# Mutating a helical minibinder against a LexA-domain protein

Target sequence: MRERTTKKQQELLQYISEFLNEHNYAPSYREIMVALGYKSVSTVAVHVDGLISKGYLTKSDKSARSIRMAMEATGDNGHIAWLRTEITRRETAGASEEDLVTLRKAMELLEKQ

Starting binder sequence: NIIDDLIKVYRRLRRIFRRMFRKMNGGGDDDDDDDDDEDYSDEDIRFIFGFMRIARSLRRRIRRALRNQ

Folding the sequences together gives this model.
Amino acid sequence: MRERTTKKQQELLQYISEFLNEHNYAPSYREIMVALGYKSVSTVAVHVDGLISKGYLTKSDKSARSIRMAMEATGDNGHIAWLRTEITRRETAGASEEDLVTLRKAMELLEKQ
Amino acid sequence: NIIDDLIKVYRRLRRIFRRMFRKMNGGGDDDDDDDDDEDYSDEDIRFIFGFMRIARSLRRRIRRALRNQ
């Protein structure tokens, strides 16, 4: 899906993705409102619905706790292959050595059991 | 040791992830619907999702390693 996001929606997506990265549950609408400085929970819900309609998020029910990233839910091999491709892309684009070392180390650690 | 390595890599990945979001958002205190969508592509969003999967996998390994300590 090739839909653009607004600046506000990108901030929201970043917050949700970082929260899900650190927790096994999604943030509530009130937590989002407080963290990003929105004036109401209704405004948060509108932006979340926008990201869902654009295909970046999914919900299984009306609860904010059911928010998930619209990601492939397959096993670990898919993300390692993605990482290998991403390292190559960044090498070609001239990314910083610090970033490349970090990405390579991440791949090395993930390939070990 | 392996736990220290995992934690260091996880923290650095989070830093890269936050830096990418800042660049995609223009990096300023511009707000509102400055909707210059040419700054953001499907590939940038797919990159965010890929990073999240990597970071989550590392976090799971850290938790497993701490449990076995």
């Amino acid at each position: 899906m090739r839909e653009r996001t607004t600046k506000k929606q990108q901030e929201l997506l970043q917050y949700i993705s970082e929260f899900l990265n650190e927790h096994n549950y999604a943030p509530s609408y009130r937590e989002i409102m407080v963290a990003l400085g929105y004036k109401s929970v209704s405004t948060v819900a509108v932006h979340v619905d926008g990201l869902i309609s654009k295909g970046y998020l999914t919900k299984s029910d009306k609860s904010a706790r059911s928010i998930r990233m619209a990601m492939e839910a397959t096993g670990d091999n898919g993300h390692i292959a993605w990482l290998r491709t991403e390292i190559t892309r960044r090498e070609t684009a001239g990314a910083s050595e610090e970033d490349l070392v970090t990405l390579r180390k991440a791949m090395e650690l993930l390939e070990k059991q | 040791n392996i736990i220290d390595d995992l934690i260091k890599v996880y923290r650095r990945l989070r830093r890269i992830f936050r830096r990418m979001f800042r660049k995609m958002n223009g990096g300023g205190d511009d707000d509102d619907d400055d909707d210059d969508d040419e700054d953001y592509s499907d590939e940038d969003i797919r990159f965010i999702f890929g990073f999240m999967r990597i970071a989550r996998s590392l976090r799971r390994r850290i938790r497993r390693a701490l449990r076995n300590q």

The target was a LexA repressor DNA-binding domain-containing protein from a Candidatus Saccharibacteria bacterium. The site was mostly helical, with contributions from loops and a strand. The 69-residue binder had two helices joined by an acidic loop, and each variant was compared with the template, the best design up to that point. No binder here was made or assayed, so all structures and binding effects are predictions.

## Asp5 to Glu and Arg53 to Ser

Asp5 sat in the binder's first helix and Arg53 in its second. Neither had assignable contacts, because the starting design could not be placed reliably on the target. This pair of mutations gave a binder predicted to be tighter than the starting design, and it became the template.

Glu5 formed a salt bridge with target Lys105, while Ser53 lay against target Met71 and hydrogen-bonded to target His79. Longer acidic reach, less bulk at position 53, or both may have helped.

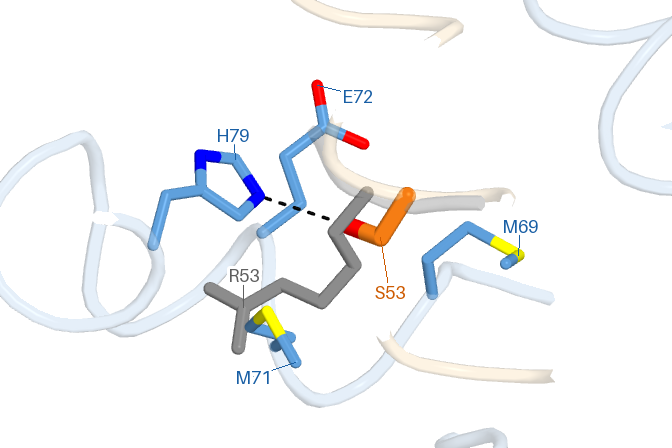
Arg53 to Ser near target Met71 and His79, with the old binder laid onto the new pose, the old side chain gray, the new one orange and target residues blue. Only one of the repeated predictions is pictured each time, with dashes for its possible hydrogen bonds; the description keeps to bonds found in a majority of the models.

## Val9 to Thr

Val9, in the first helix, rested on target Lys105, Ala106 and Leu109. After this mutation, the binder was predicted to hold on about as tightly as the template, which was retained.

Thr9 touched the same residues, probably because threonine closely resembles valine in shape.

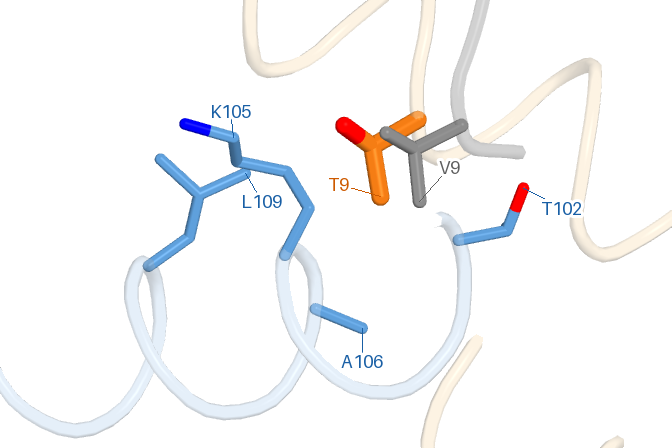
Val9 to Thr beside target Lys105, Ala106 and Leu109.

## Leu13 to Val, Ile45 to Met and Met52 to Gln

Binder Leu13 touched target Thr102 and Ala106. In the second helix, Ile45 met target Tyr56, and Met52 met target Gln14. With these mutations, the modelled binder held the target more firmly, and all three were carried forward.

Met45 kept target Tyr56 and also reached Thr5 and Gln10, whereas Val13 and Gln52 made only light contact. Methionine's flexible reach may have helped, though it was not tried alone.

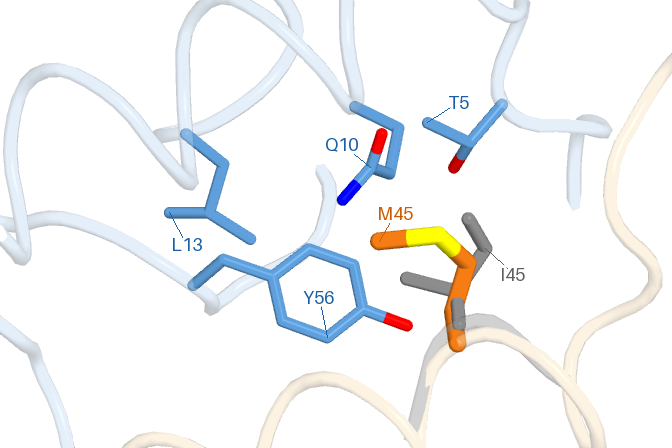
Ile45 to Met among target Thr5, Gln10, Leu13 and Tyr56.

## Ser53 to Tyr and Ile54 to His

Ser53 now only brushed target Met71 and His79, while Ile54 nestled against target His79, Trp82, Leu83 and Leu110. Once the binder took on both mutations, its predicted engagement was severely impaired, and the template stood.

The variant had no reliable docked position. Tyrosine may have crowded the interface, or polar histidine may have suited the largely hydrophobic patch poorly.

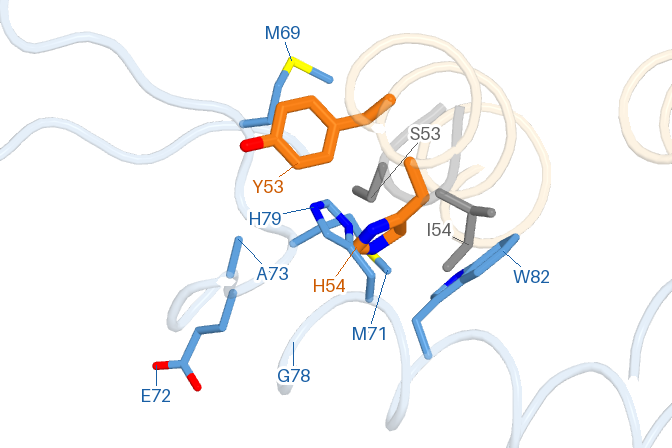
Ser53 to Tyr and Ile54 to His, with target Met71, His79 and Trp82.

## Val9 to Thr, Asp39 to Thr and Phe51 to Leu

Val9 lay on target Lys105, Ala106 and Leu109, Asp39 in the loop formed a salt bridge with target Arg4, and Phe51 touched target Trp82 and Leu103. Predicted binding improved greatly, making this variant the template.

Thr9 kept valine's contacts, and Leu51 retained only target Trp82. Thr39 replaced the salt bridge with hydrogen bonds to target Arg4 and also touched Thr5, while binder Asp42 gained hydrogen bonds to target Thr5 and Tyr56. Since Thr9 alone had changed little, a better-seated loop or less bulk at position 51 seemed the likelier cause.

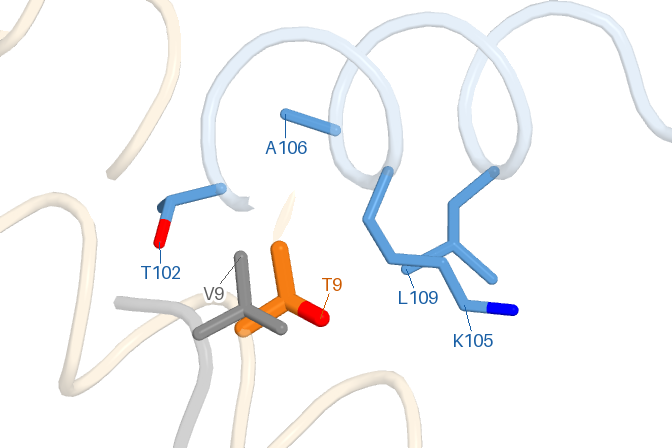
Val9 to Thr with target Thr102, Lys105, Ala106 and Leu109.

## Leu6 to Trp, Gly50 to Tyr and Arg59 to Asn

Leu6 touched target Leu109, Gly50 grazed target Met71 and Trp82, and Arg59 hydrogen-bonded to target Asn21. Relative to the template, these mutations seemed to strongly disfavor complex formation in the model, and they were dropped.

Trp6 still met target Leu109, and Tyr50 pressed on target Met71 and Trp82, but Asn59 lost the hydrogen bonds. Binder Glu38 also lost its backbone bond to target Lys7. The large rings may have disturbed the fit, although the shortening at position 59 could also have been responsible.

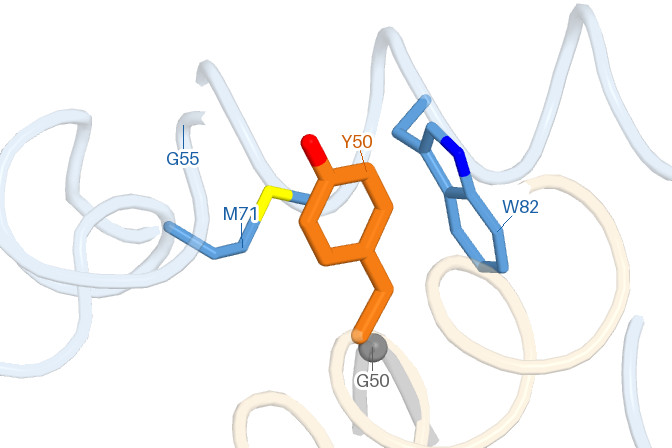
Gly50 to Tyr near target Gly55, Met71 and Trp82.

## Asp42 to Glu and Phe49 to Lys

Asp42 hydrogen-bonded to target Thr5 and Tyr56, close to the like-charged target Glu3. Phe49 lay across target Leu13, Gln14, Ser17 and Met69. The binder carrying both mutations was predicted to be far looser than the template and was set aside.

The binder shifted on the target, leaving Glu42 without a lasting partner and Lys49 just grazing target Ala70. Putting a charge on a partly hydrophobic surface was plausibly costly, as was losing aspartate's hydrogen bonds.

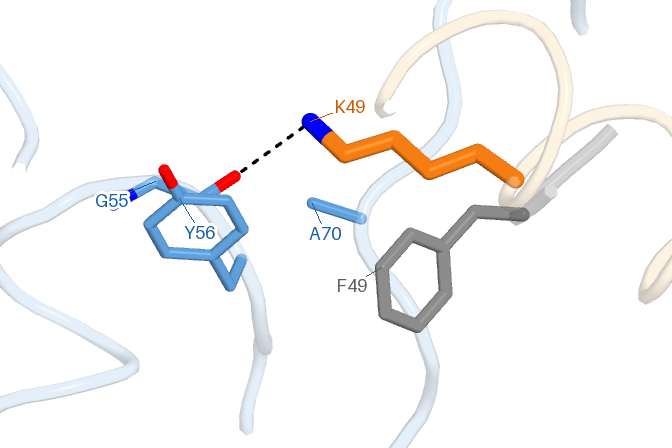
Phe49 to Lys with target Gly55, Tyr56 and Ala70, the old binder laid onto the new pose.

## Arg56 to Ile

Binder Arg56 hydrogen-bonded to target Ser17 and Asn21 and formed a salt bridge with target Glu72. After the mutation, the binder was predicted to grip more tightly than the template, and it took over that role.

Ile56 settled against target Leu20 and Asn21. Binder Tyr10 gained a hydrogen bond to target Asn21, and binder Arg14 a salt bridge with target Glu18. Compact hydrophobic packing, together with these new neighboring bonds, apparently outweighed arginine's polar contacts.

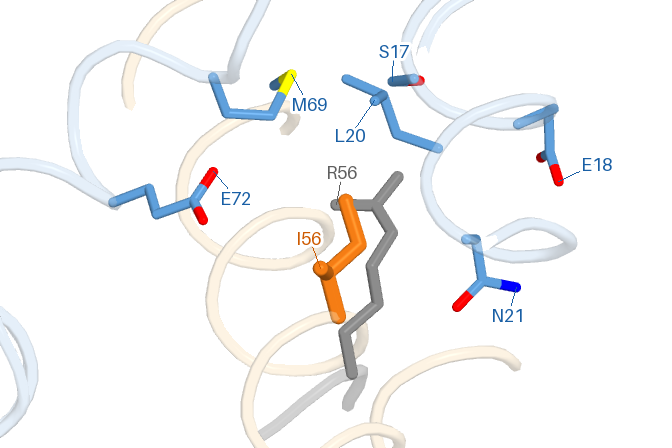
Arg56 to Ile near target Ser17, Leu20, Asn21 and Glu72.

## Ile54 to Val

Ile54 touched target Met71, His79, Trp82, Leu83 and Leu110. With valine there, the modelled binder held the target about as firmly, so the template kept isoleucine.

Val54 retained only target Trp82 and Leu83, but binder Ser53 gained a hydrogen bond to target His79 and binder Leu51 gained packing on target Trp82. These adjustments may have offset the missing methyl group.

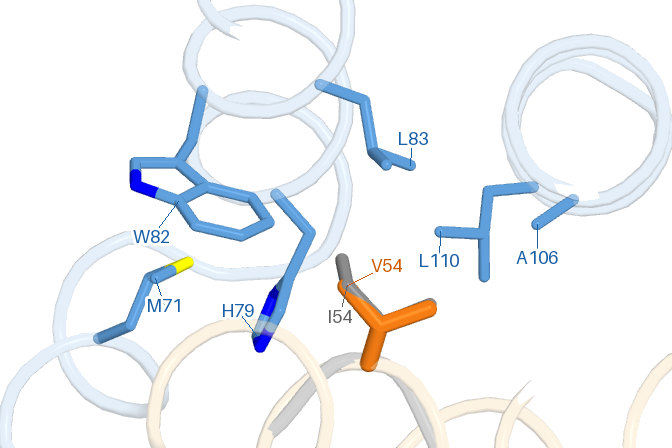
Ile54 to Val among target His79, Trp82, Leu83 and Leu110.

## Asp31 to Glu, Ser57 to Ala and Arg61 to Lys

Asp31, in the loop, had no regular partner, and Ser57 skimmed target Asp76, His79 and Leu110. Arg61 paired with target Asp76 and hydrogen-bonded to the target backbone at Leu109 and Leu110. With all three mutations, engagement was expected to be preserved, and the template remained.

Glu31 stayed free and Ala57 rested on target His79. Lys61 kept the salt bridge and bonded to the backbone of target Lys112 instead, suggesting that either basic residue could serve.

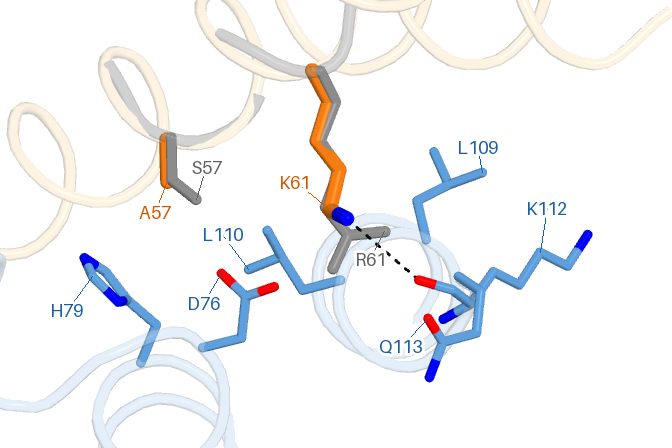
Ser57 to Ala and Arg61 to Lys near target Asp76, His79, Leu110 and Lys112.

## Phe49 to Leu

Phe49 covered target Leu13, Gln14, Ser17 and Met69. Predicted binding with leucine worsened, and phenylalanine stayed.

Leu49 touched target Leu13, Tyr56 and Met69 but no longer Gln14 or Ser17, and binder Asn25 lost its hydrogen bond to target Gln10. Hydrophobicity alone seemed insufficient here, perhaps because the broad ring spanned the surface better. That would also fit the earlier result with lysine.

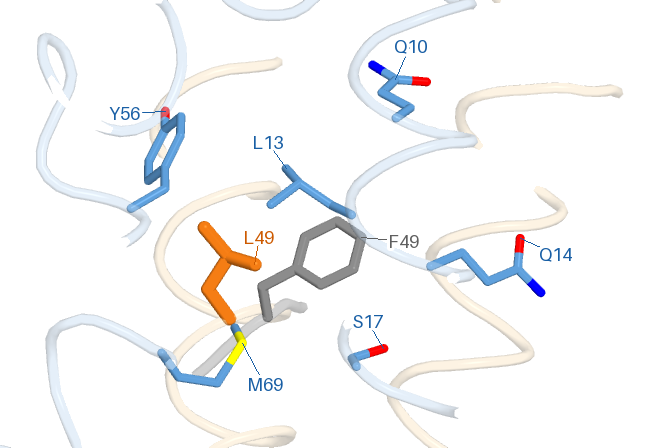
Phe49 to Leu among target Leu13, Gln14, Ser17, Tyr56 and Met69.

## Ile54 to Val and Arg61 to Lys

Ile54 occupied the patch around target Trp82 and Leu83, while Arg61 engaged target Asp76, Leu109 and Leu110. Relative to the template, the pair seemed to leave modelled complex formation unaffected, and it was not adopted.

Val54 again kept target Trp82 and Leu83. Lys61 made no backbone hydrogen bonds this time but still paired with target Asp76 and touched Leu110, so those bonds appeared dispensable.

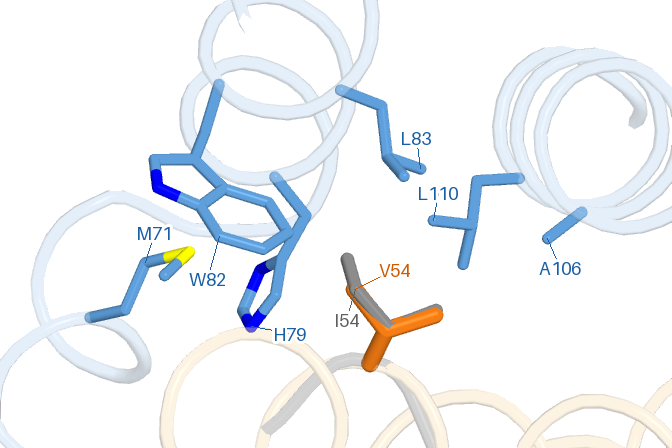
Ile54 to Val with target Met71, Trp82, Leu83 and Leu110.

## Arg63 to Glu

Arg63, late in the second helix, hydrogen-bonded to target Asn24 and the backbone of target Asn21. The charge-reversed binder was predicted to be about as tight as the template, which stayed in place.

Glu63 made only glancing contact with target Asn24. The lost bonds were probably worth little, as is common where water competes at an interface's rim.

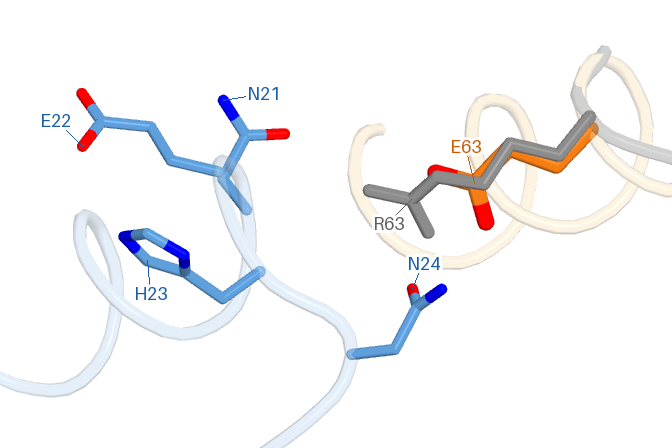
Arg63 to Glu near target Asn21, Glu22, His23 and Asn24.

## Asp35 to Glu, Phe47 to Thr and Ser57 to Ala

Asp35 had no persistent contact, Phe47 lay on target Trp82, Glu86 and Arg90, and Ser57 lightly touched target Asp76, His79 and Leu110. After these mutations, the binder was computed to hold on about as tightly as the template, and none was kept.

Glu35 remained free and Thr47 only skimmed the ring's former partners, while Ala57 and binder Leu51 gained packing on target His79 and Trp82, respectively. Either the ring contributed little or these gains compensated.

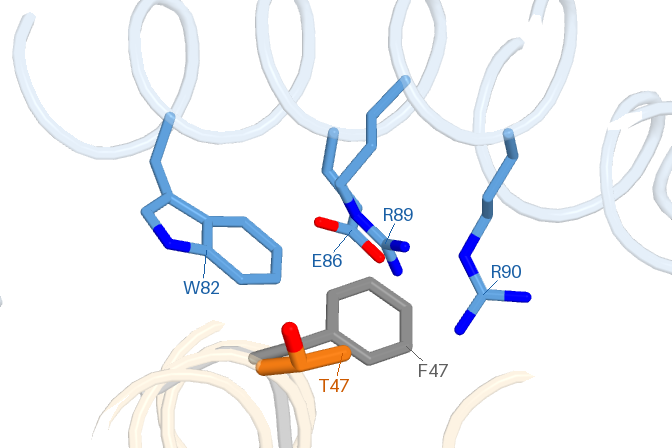
Phe47 to Thr beside target Trp82, Glu86, Arg89 and Arg90.

## Asp35 to Glu

Asp35 lay in the acidic loop without a consistent target partner. With this mutation alone, the modelled binder held the target just as firmly, and the template was unchanged.

Glu35 found no partner either, so the extra length presumably had nothing to act on.

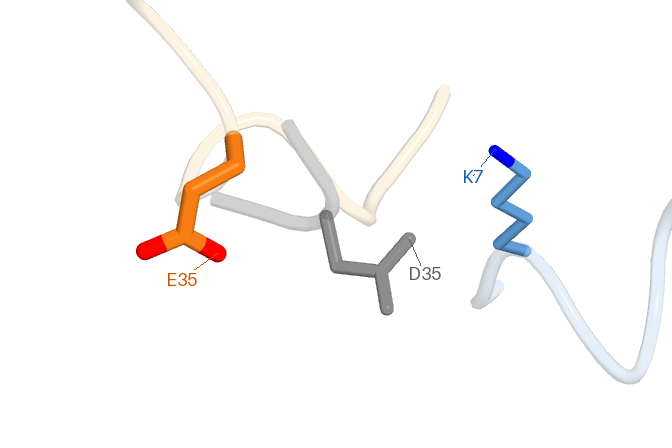
Asp35 to Glu, shown with target Lys7.

## Ile16 to Arg, Phe47 to Asp and Ile54 to Tyr

Ile16 touched target Asp99 and Thr102, Phe47 touched target Trp82, Glu86 and Arg90, and Ile54 filled the patch beside target Leu83. When the binder took on all three mutations, its predicted engagement was badly impaired, and they were discarded.

Arg16 formed a salt bridge with target Asp99, but binder Arg19 lost its own to that residue. Asp47 paired with target Arg89 yet sat near the like-charged target Glu86, and Tyr54 met target Trp82, Leu83 and Leu103. Repulsion or crowding may have outweighed the new ion pairs, though no single mutation could be blamed.

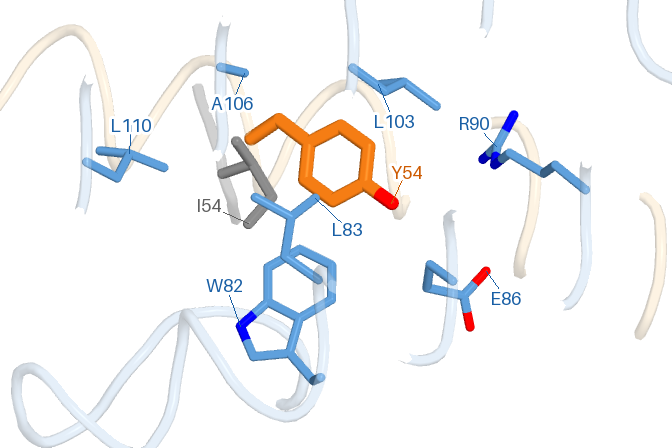
Ile54 to Tyr among target Trp82, Leu83, Leu103 and Leu110.

## The best design and what the target wants

The best design was the template established by Arg56 to Ile. It also carried Glu5, Thr9, Val13, Thr39, Met45, Leu51, Gln52 and Ser53, and it was predicted to bind far better than the start, with a confidently modelled interface.

Final binder sequence: NIIDELIKTYRRVRRIFRRMFRKMNGGGDDDDDDDDDETYSDEDMRFIFGLQSIAISLRRRIRRALRNQ

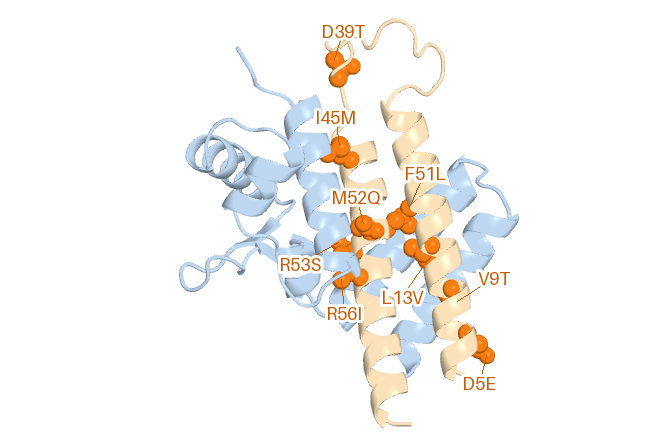
The whole final complex, with the target pale blue, the binder pale orange and side chains that differ from the start as orange spheres.

The predictions favored a second helix with well-fitted hydrophobic side chains. Single mutations supported phenylalanine over leucine at binder position 49, against target Leu13 and Met69, and isoleucine over arginine at 56, against target Leu20. Position 54 accepted isoleucine or valine against target Trp82 and Leu83.

Less directly, the predictions favored Met45 on target Tyr56, Thr39 beside target Arg4, and a basic residue at 61 facing target Asp76. Along the first helix, they supported Glu5 opposite target Lys105 and valine or threonine at 9. Binder positions 31, 35, 47, 57 and 63 tolerated some change.

Large rings at binder positions 6, 50, 53 or 54, and new charges at 16, 47 or 49, appeared only in variants predicted to bind much worse. Each came with other mutations, so the case for avoiding them was suggestive rather than settled.